Student: What is the starting design, and how does it sit on its target?

Tutor: It is a 63-residue minibinder with three helices, facing a SWIM-type domain-containing protein from Nocardiaceae. Every structure and binding outcome we discuss comes from computation, not measurement.

Student: Here are the sequences.

Target: MANEFGVTAWGRAWLRTVERTAASGPNPSLPTARTLARNGSVEFTVVSSGTVVAEVSTKAKTSSVTISVPLWTKSEIAAVKSLLRSAGKANRSVSTGELPDSIVTELQARNTAVAVDLSECTASCDCSGRRSPCVHHLAAIYALAGRIDEEPALAVTLRSAPVKAGKKSTSTDSPEWIPVSDIDIRSFYGD

Starting binder: QSISSLSLAEKMRYMKNQLRKYIKRKKKKKKDKNLEIDVENHFNFLMYLYFDDEEIEYFQRHQ

Which parts touch?

Tutor: Mostly the binder's second helix. Its F45 and L49 rest against target L84 and V94, and its Y48 lies along target K81, S160 and V163. The first helix reaches target S95 and E151, and the third covers target V163. Each mutant alters the baseline, the best binder so far.

Student: What do Y22E and L49A do?

Tutor: Predicted affinity decreases sharply. Y22 hydrogen-bonds to target E151, whereas glutamate puts like charges together. Alanine gives up most of the leucine's packing on target L84, V94 and S95, and the binder shifts. Either mutation could be responsible.

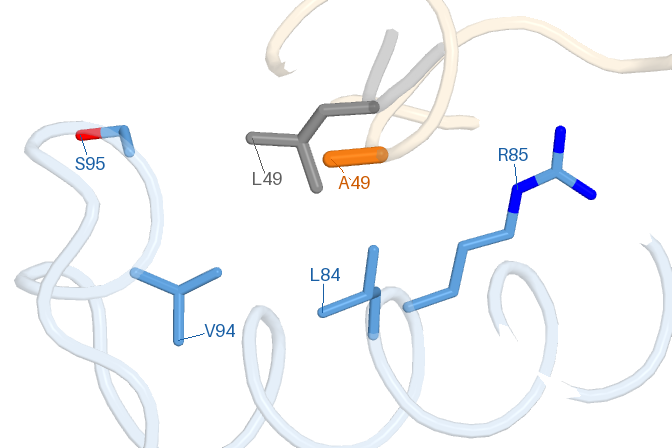
L49A near target L84, V94 and S95, with the old side chain gray, the new one orange and target residues blue. Throughout, dashed lines are the polar contacts of just the one model drawn; the discussion ignores those that don't recur across predictions.

Student: And K16R with D38S?

Tutor: Predicted affinity holds about level, so the baseline stays. Neither residue at 16 makes steady contact. Serine replaces D38's salt bridge to target R147 with a hydrogen bond, and removes a negative charge near target E151. Those effects may cancel.

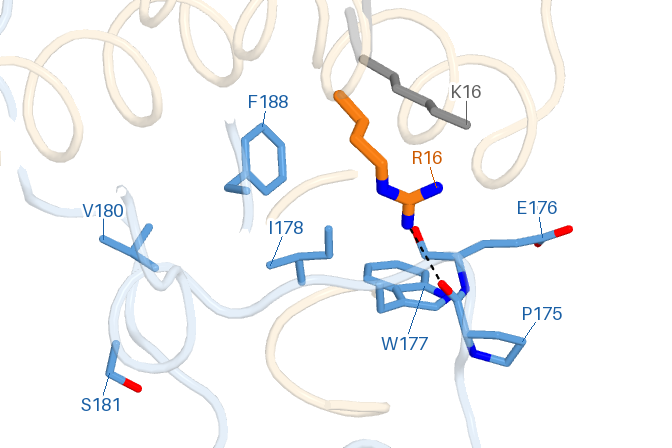
K16R with target W177, V180 and F188.

Student: What about N41A and Y58M?

Tutor: This mutant is about as likely to bind, by the model, and is not kept. N41 hydrogen-bonds to target T157 and the V47 backbone. In a shifted pose, alanine packs against target L154 and T157, and its backbone bonds to T157. Position 58 has no steady contact either way.

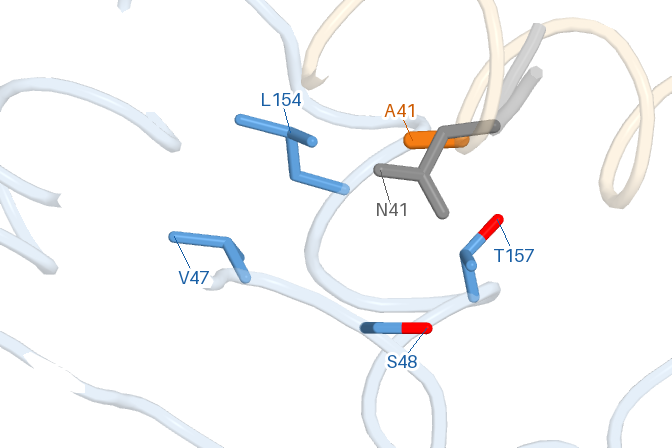
N41A among target V47, S48, L154 and T157.

Student: How do I3V and K27L fare?

Tutor: The modelled interface improves, and this becomes the baseline. Neither original residue has a steady partner, nor does V3, but L27 settles against target Y189. A nonpolar side chain suits that aromatic ring, though the pose also moves, bringing binder F43 onto target W177.

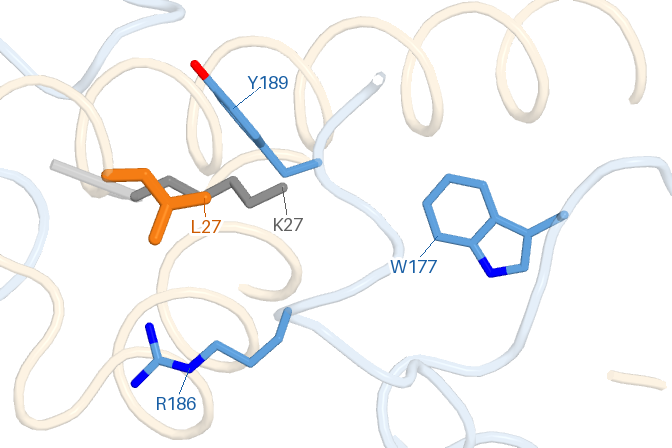
K27L with target W177, R186 and Y189.

Student: What happens with Y22F and F51A?

Tutor: The mutant is far less likely to bind, by the model, and has no reliable pose. Phenylalanine lacks the hydroxyl that Y22 offers target E151. F51 bonds to target R85 through its backbone, which alanine retains, but its ring might support the binder's fold. The causes can't be separated.

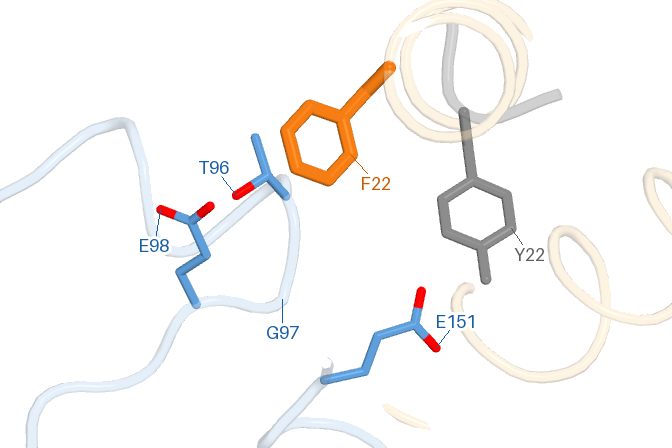
Y22F laid onto the earlier design's pose, near target T96 and E151.

Student: And N41D with Q60F?

Tutor: The modelled interface deteriorates markedly. D41 bonds to target S48 and T157 but loses the bond to the V47 backbone. F60 packs against target V163, K164 and W177, where glutamine only grazes the surface. The contacts don't explain so large a drop, though partly burying a charge at 41 could be costly.

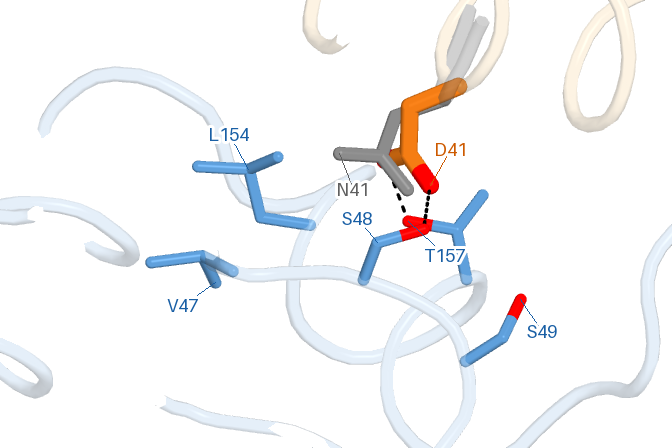
N41D beside target V47, S48 and T157.

Student: What comes of R25Q and D38L?

Tutor: This is expected to be a much weaker binder, and the model cannot place it with confidence. In the baseline, R25 leans on target T96 and D38 pairs with target R147. Unlike the serine tolerated earlier, leucine cannot hydrogen-bond to that arginine, though R25Q may also contribute.

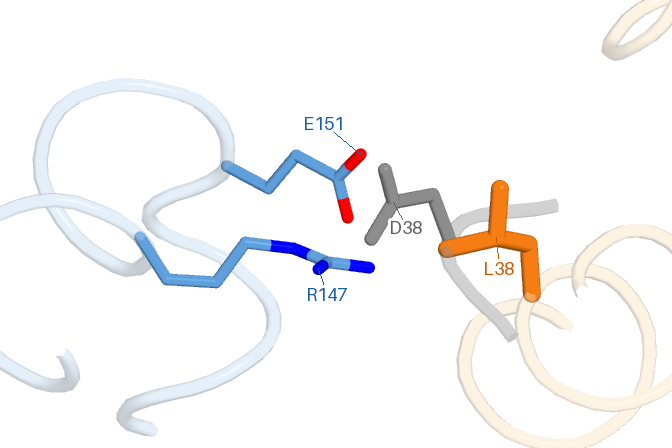
D38L with target R147 and E151.

Student: How about L27S and N41V?

Tutor: Predicted affinity decreases steeply, with no dependable pose to inspect. Serine removes the leucine that covers target Y189. Valine cannot make N41's side-chain hydrogen bonds, but neither can the tolerated alanine, so its branched shape is a likelier problem. Either change might explain the result.

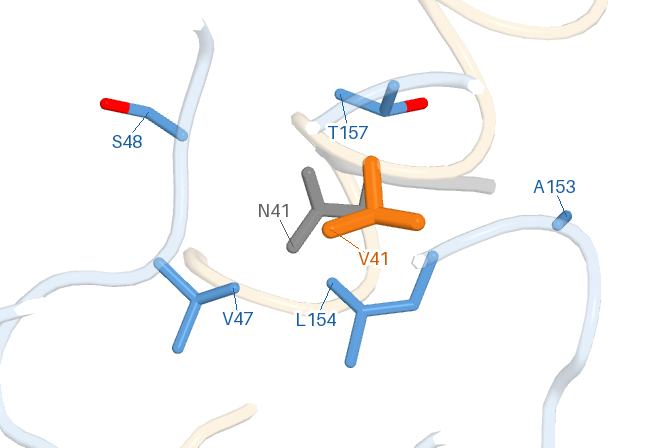
N41V near target V47, S48 and T157.

Student: What do S4F and Q63N do?

Tutor: The mutant is expected to be a stronger binder and takes over as the baseline. S4 has no steady contact, while F4 lies across target R85, G88 and K89, where glycine leaves room for a ring. Q63 only brushes the target, whereas N63 makes backbone hydrogen bonds with target G166 and K167. Both ends may help.

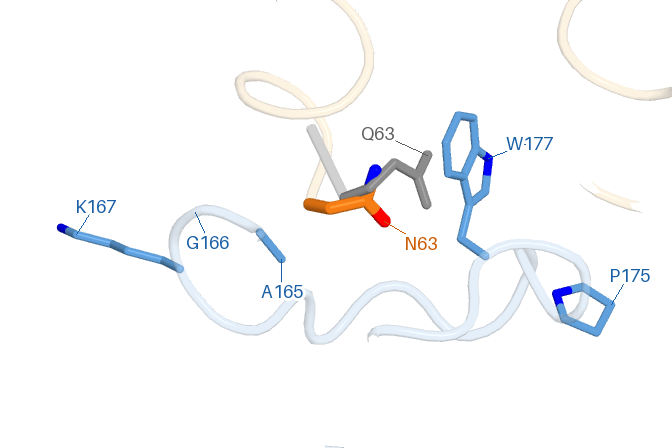
Q63N with target G166, K167 and W177.

Student: And L8Y, I37M and E40D?

Tutor: Predicted affinity increases, so all three carry forward. The longer, flexible M37 packs against target V46 and V47, which isoleucine hardly reaches. D40 just grazes target V180, where E40 has no steady contact, and Y8 loses the leucine's contact with target W177. Methionine is a plausible contributor, but is not tested alone.

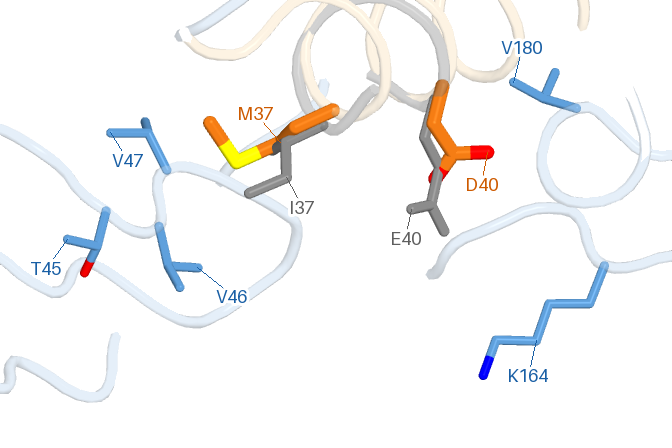
I37M and E40D with target V46, V47 and V180.

Student: What about K26R and K33A?

Tutor: The modelled interface is about as good, and the baseline stands. Arginine preserves K26's salt bridge with target E151 but approaches the positive target R147. Alanine gives up K33's salt bridge to target E43, which therefore looks dispensable.

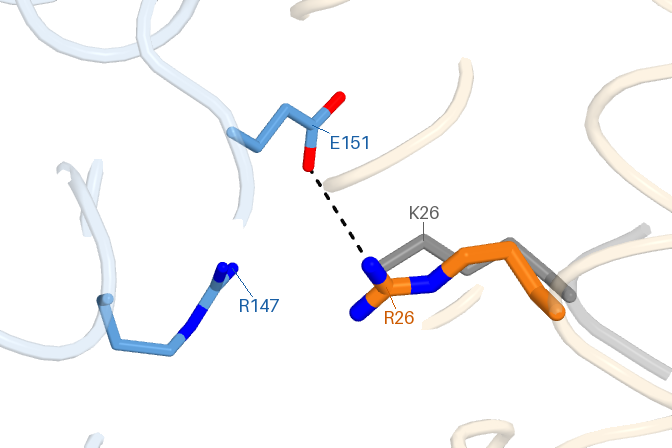
K26R with target R147 and E151.

Student: How do V39T, F45L and Y50L turn out?

Tutor: By the model, this mutant is less likely to bind. T39 still meets target V180. L45 stays in the hydrophobic pocket but no longer reaches target V94 and G97, so it may underfill the space. L50 loses the tyrosine's packing on target S95, while its backbone bonds to target R85.

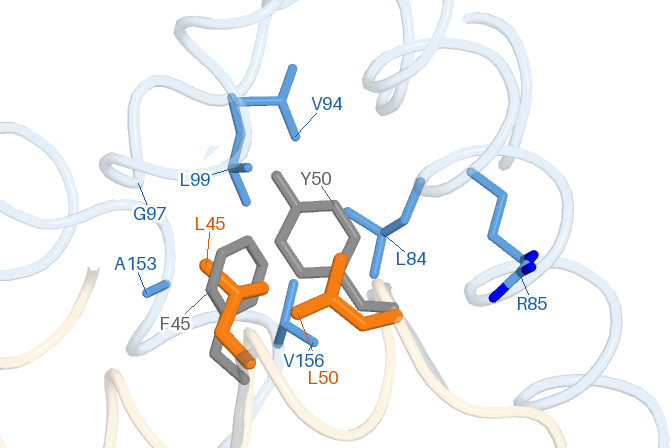
F45L and Y50L with target L84, R85, V94 and G97.

Student: And F4S, N44Y and Y48F?

Tutor: The modelled interface deteriorates. Serine abandons F4's patch around target G88. Y44 packs on target V163 but loses asparagine's hydrogen bond to that backbone. F48 loses the bond to the backbone of target A161, while gaining contact with target V80, L84 and V156. Any of these losses could matter.

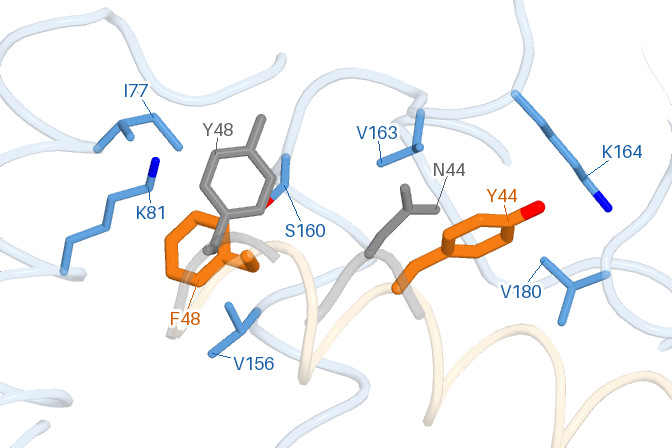
Y48F and N44Y with target I77, K81, V156 and V163.

Student: What happens with E36L, Y48F and N63Q?

Tutor: Predicted affinity is essentially unchanged, and the baseline remains. L36 packs on target S181 and I185, which glutamate only skims, while Q63 loses N63's current bond to the backbone of target W177. F48 again trades a hydrogen bond for nonpolar packing. That points toward F4S or N44Y in the previous mutant, unless L36 compensates here.

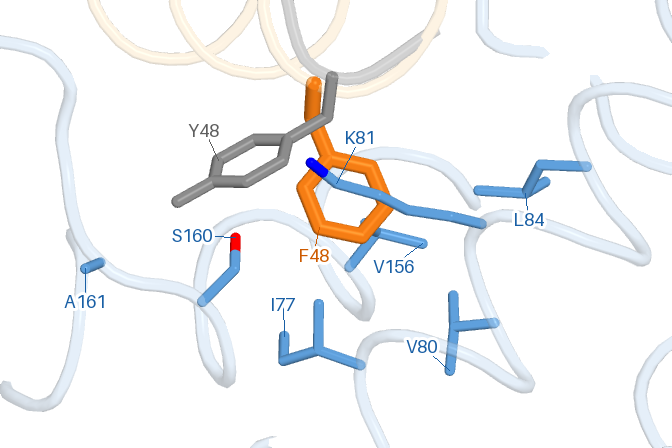
Y48F among target I77, V80, L84 and A161.

Student: What about K31L and D40E?

Tutor: This is expected to bind about as well, and is not adopted. Leucine loses K31's salt bridge to target E150, and either acid at 40 only grazes target V180. Neither contact seems decisive.

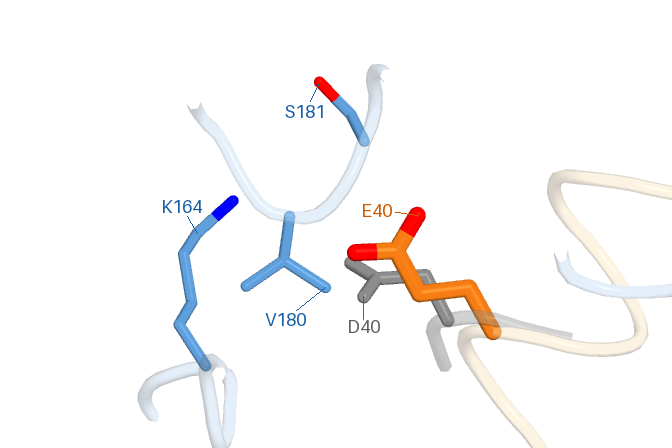
D40E near target K164, V180 and S181.

Student: And K24E, L27R and V39A?

Tutor: The modelled interface neither improves nor deteriorates appreciably, leaving the baseline in place. E24, previously a lysine without steady contact, brushes target Y189. R27 and A39 loosen the packing on target Y189 and V180, respectively. So leucine at 27 appears not to be essential in this baseline.

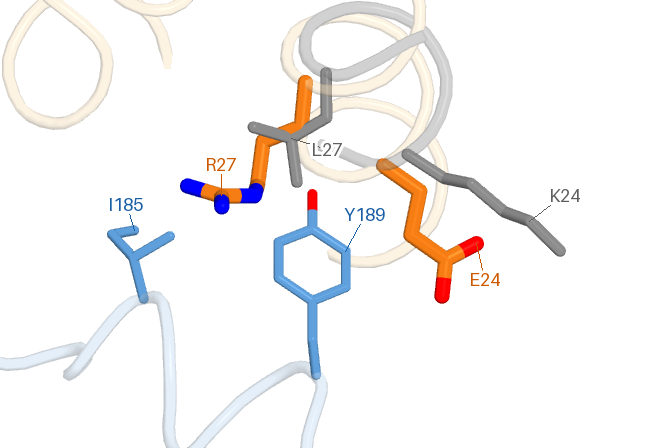
L27R and K24E with target I185 and Y189.

Student: What do M12Y, N44V and F45L do?

Tutor: Predicted affinity decreases. Y12 loses methionine's contact with target W177. V44 packs against target T157 and V163 but lacks asparagine's bond to the V163 backbone. L45 falls short of target V94, G97 and V156, and the pose shifts. The losses at 44 and 45 echo earlier mutants, though neither is isolated.

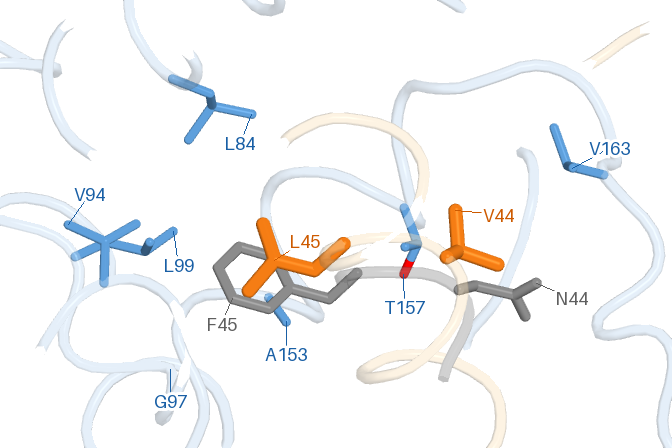
F45L and N44V with target L84, V94, G97 and V163.

Student: Which design comes out best overall?

Tutor: The one carrying I3V, S4F, L8Y, K27L, I37M, E40D and Q63N. It is expected to be a much stronger binder than the start, and its modelled interface is confident.

Final binder: QSVFSLSYAEKMRYMKNQLRKYIKRKLKKKKDKNLEMDVDNHFNFLMYLYFDDEEIEYFQRHN

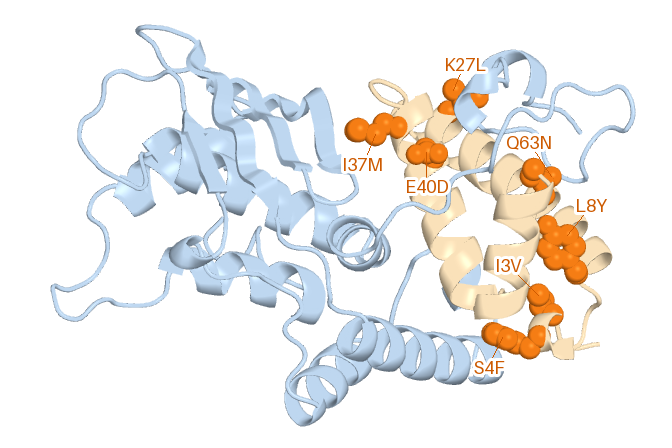
The whole final complex, with the target pale blue, the binder pale orange and side chains that differ from the start as orange spheres.

Student: So what does this target want from a binder?

Tutor: The predictions favor a hydrophobic center on the second helix: phenylalanine at 45, leucine at 49 and an aromatic ring at 48, covering the surface around target L84 and V94. Around it, they favor N44 bonding to the backbone of target V163, Y22 and a positive residue at 26 facing target E151, and aspartate or serine at 38 facing target R147. Asparagine or alanine suits 41.

The improved designs add packing at the edges, with F4 over target G88, L27 on target Y189 and M37 on target V46 and V47. The outlying salt bridges from binder 31 and 33 look optional.

The predictions argue against shrinking 45 or 49, placing an acid beside target E151 at 22, removing the hydrogen-bonding groups at 22, 38 or 44, and using aspartate or valine at 41. Since every mutant combines mutations, these preferences remain inferences.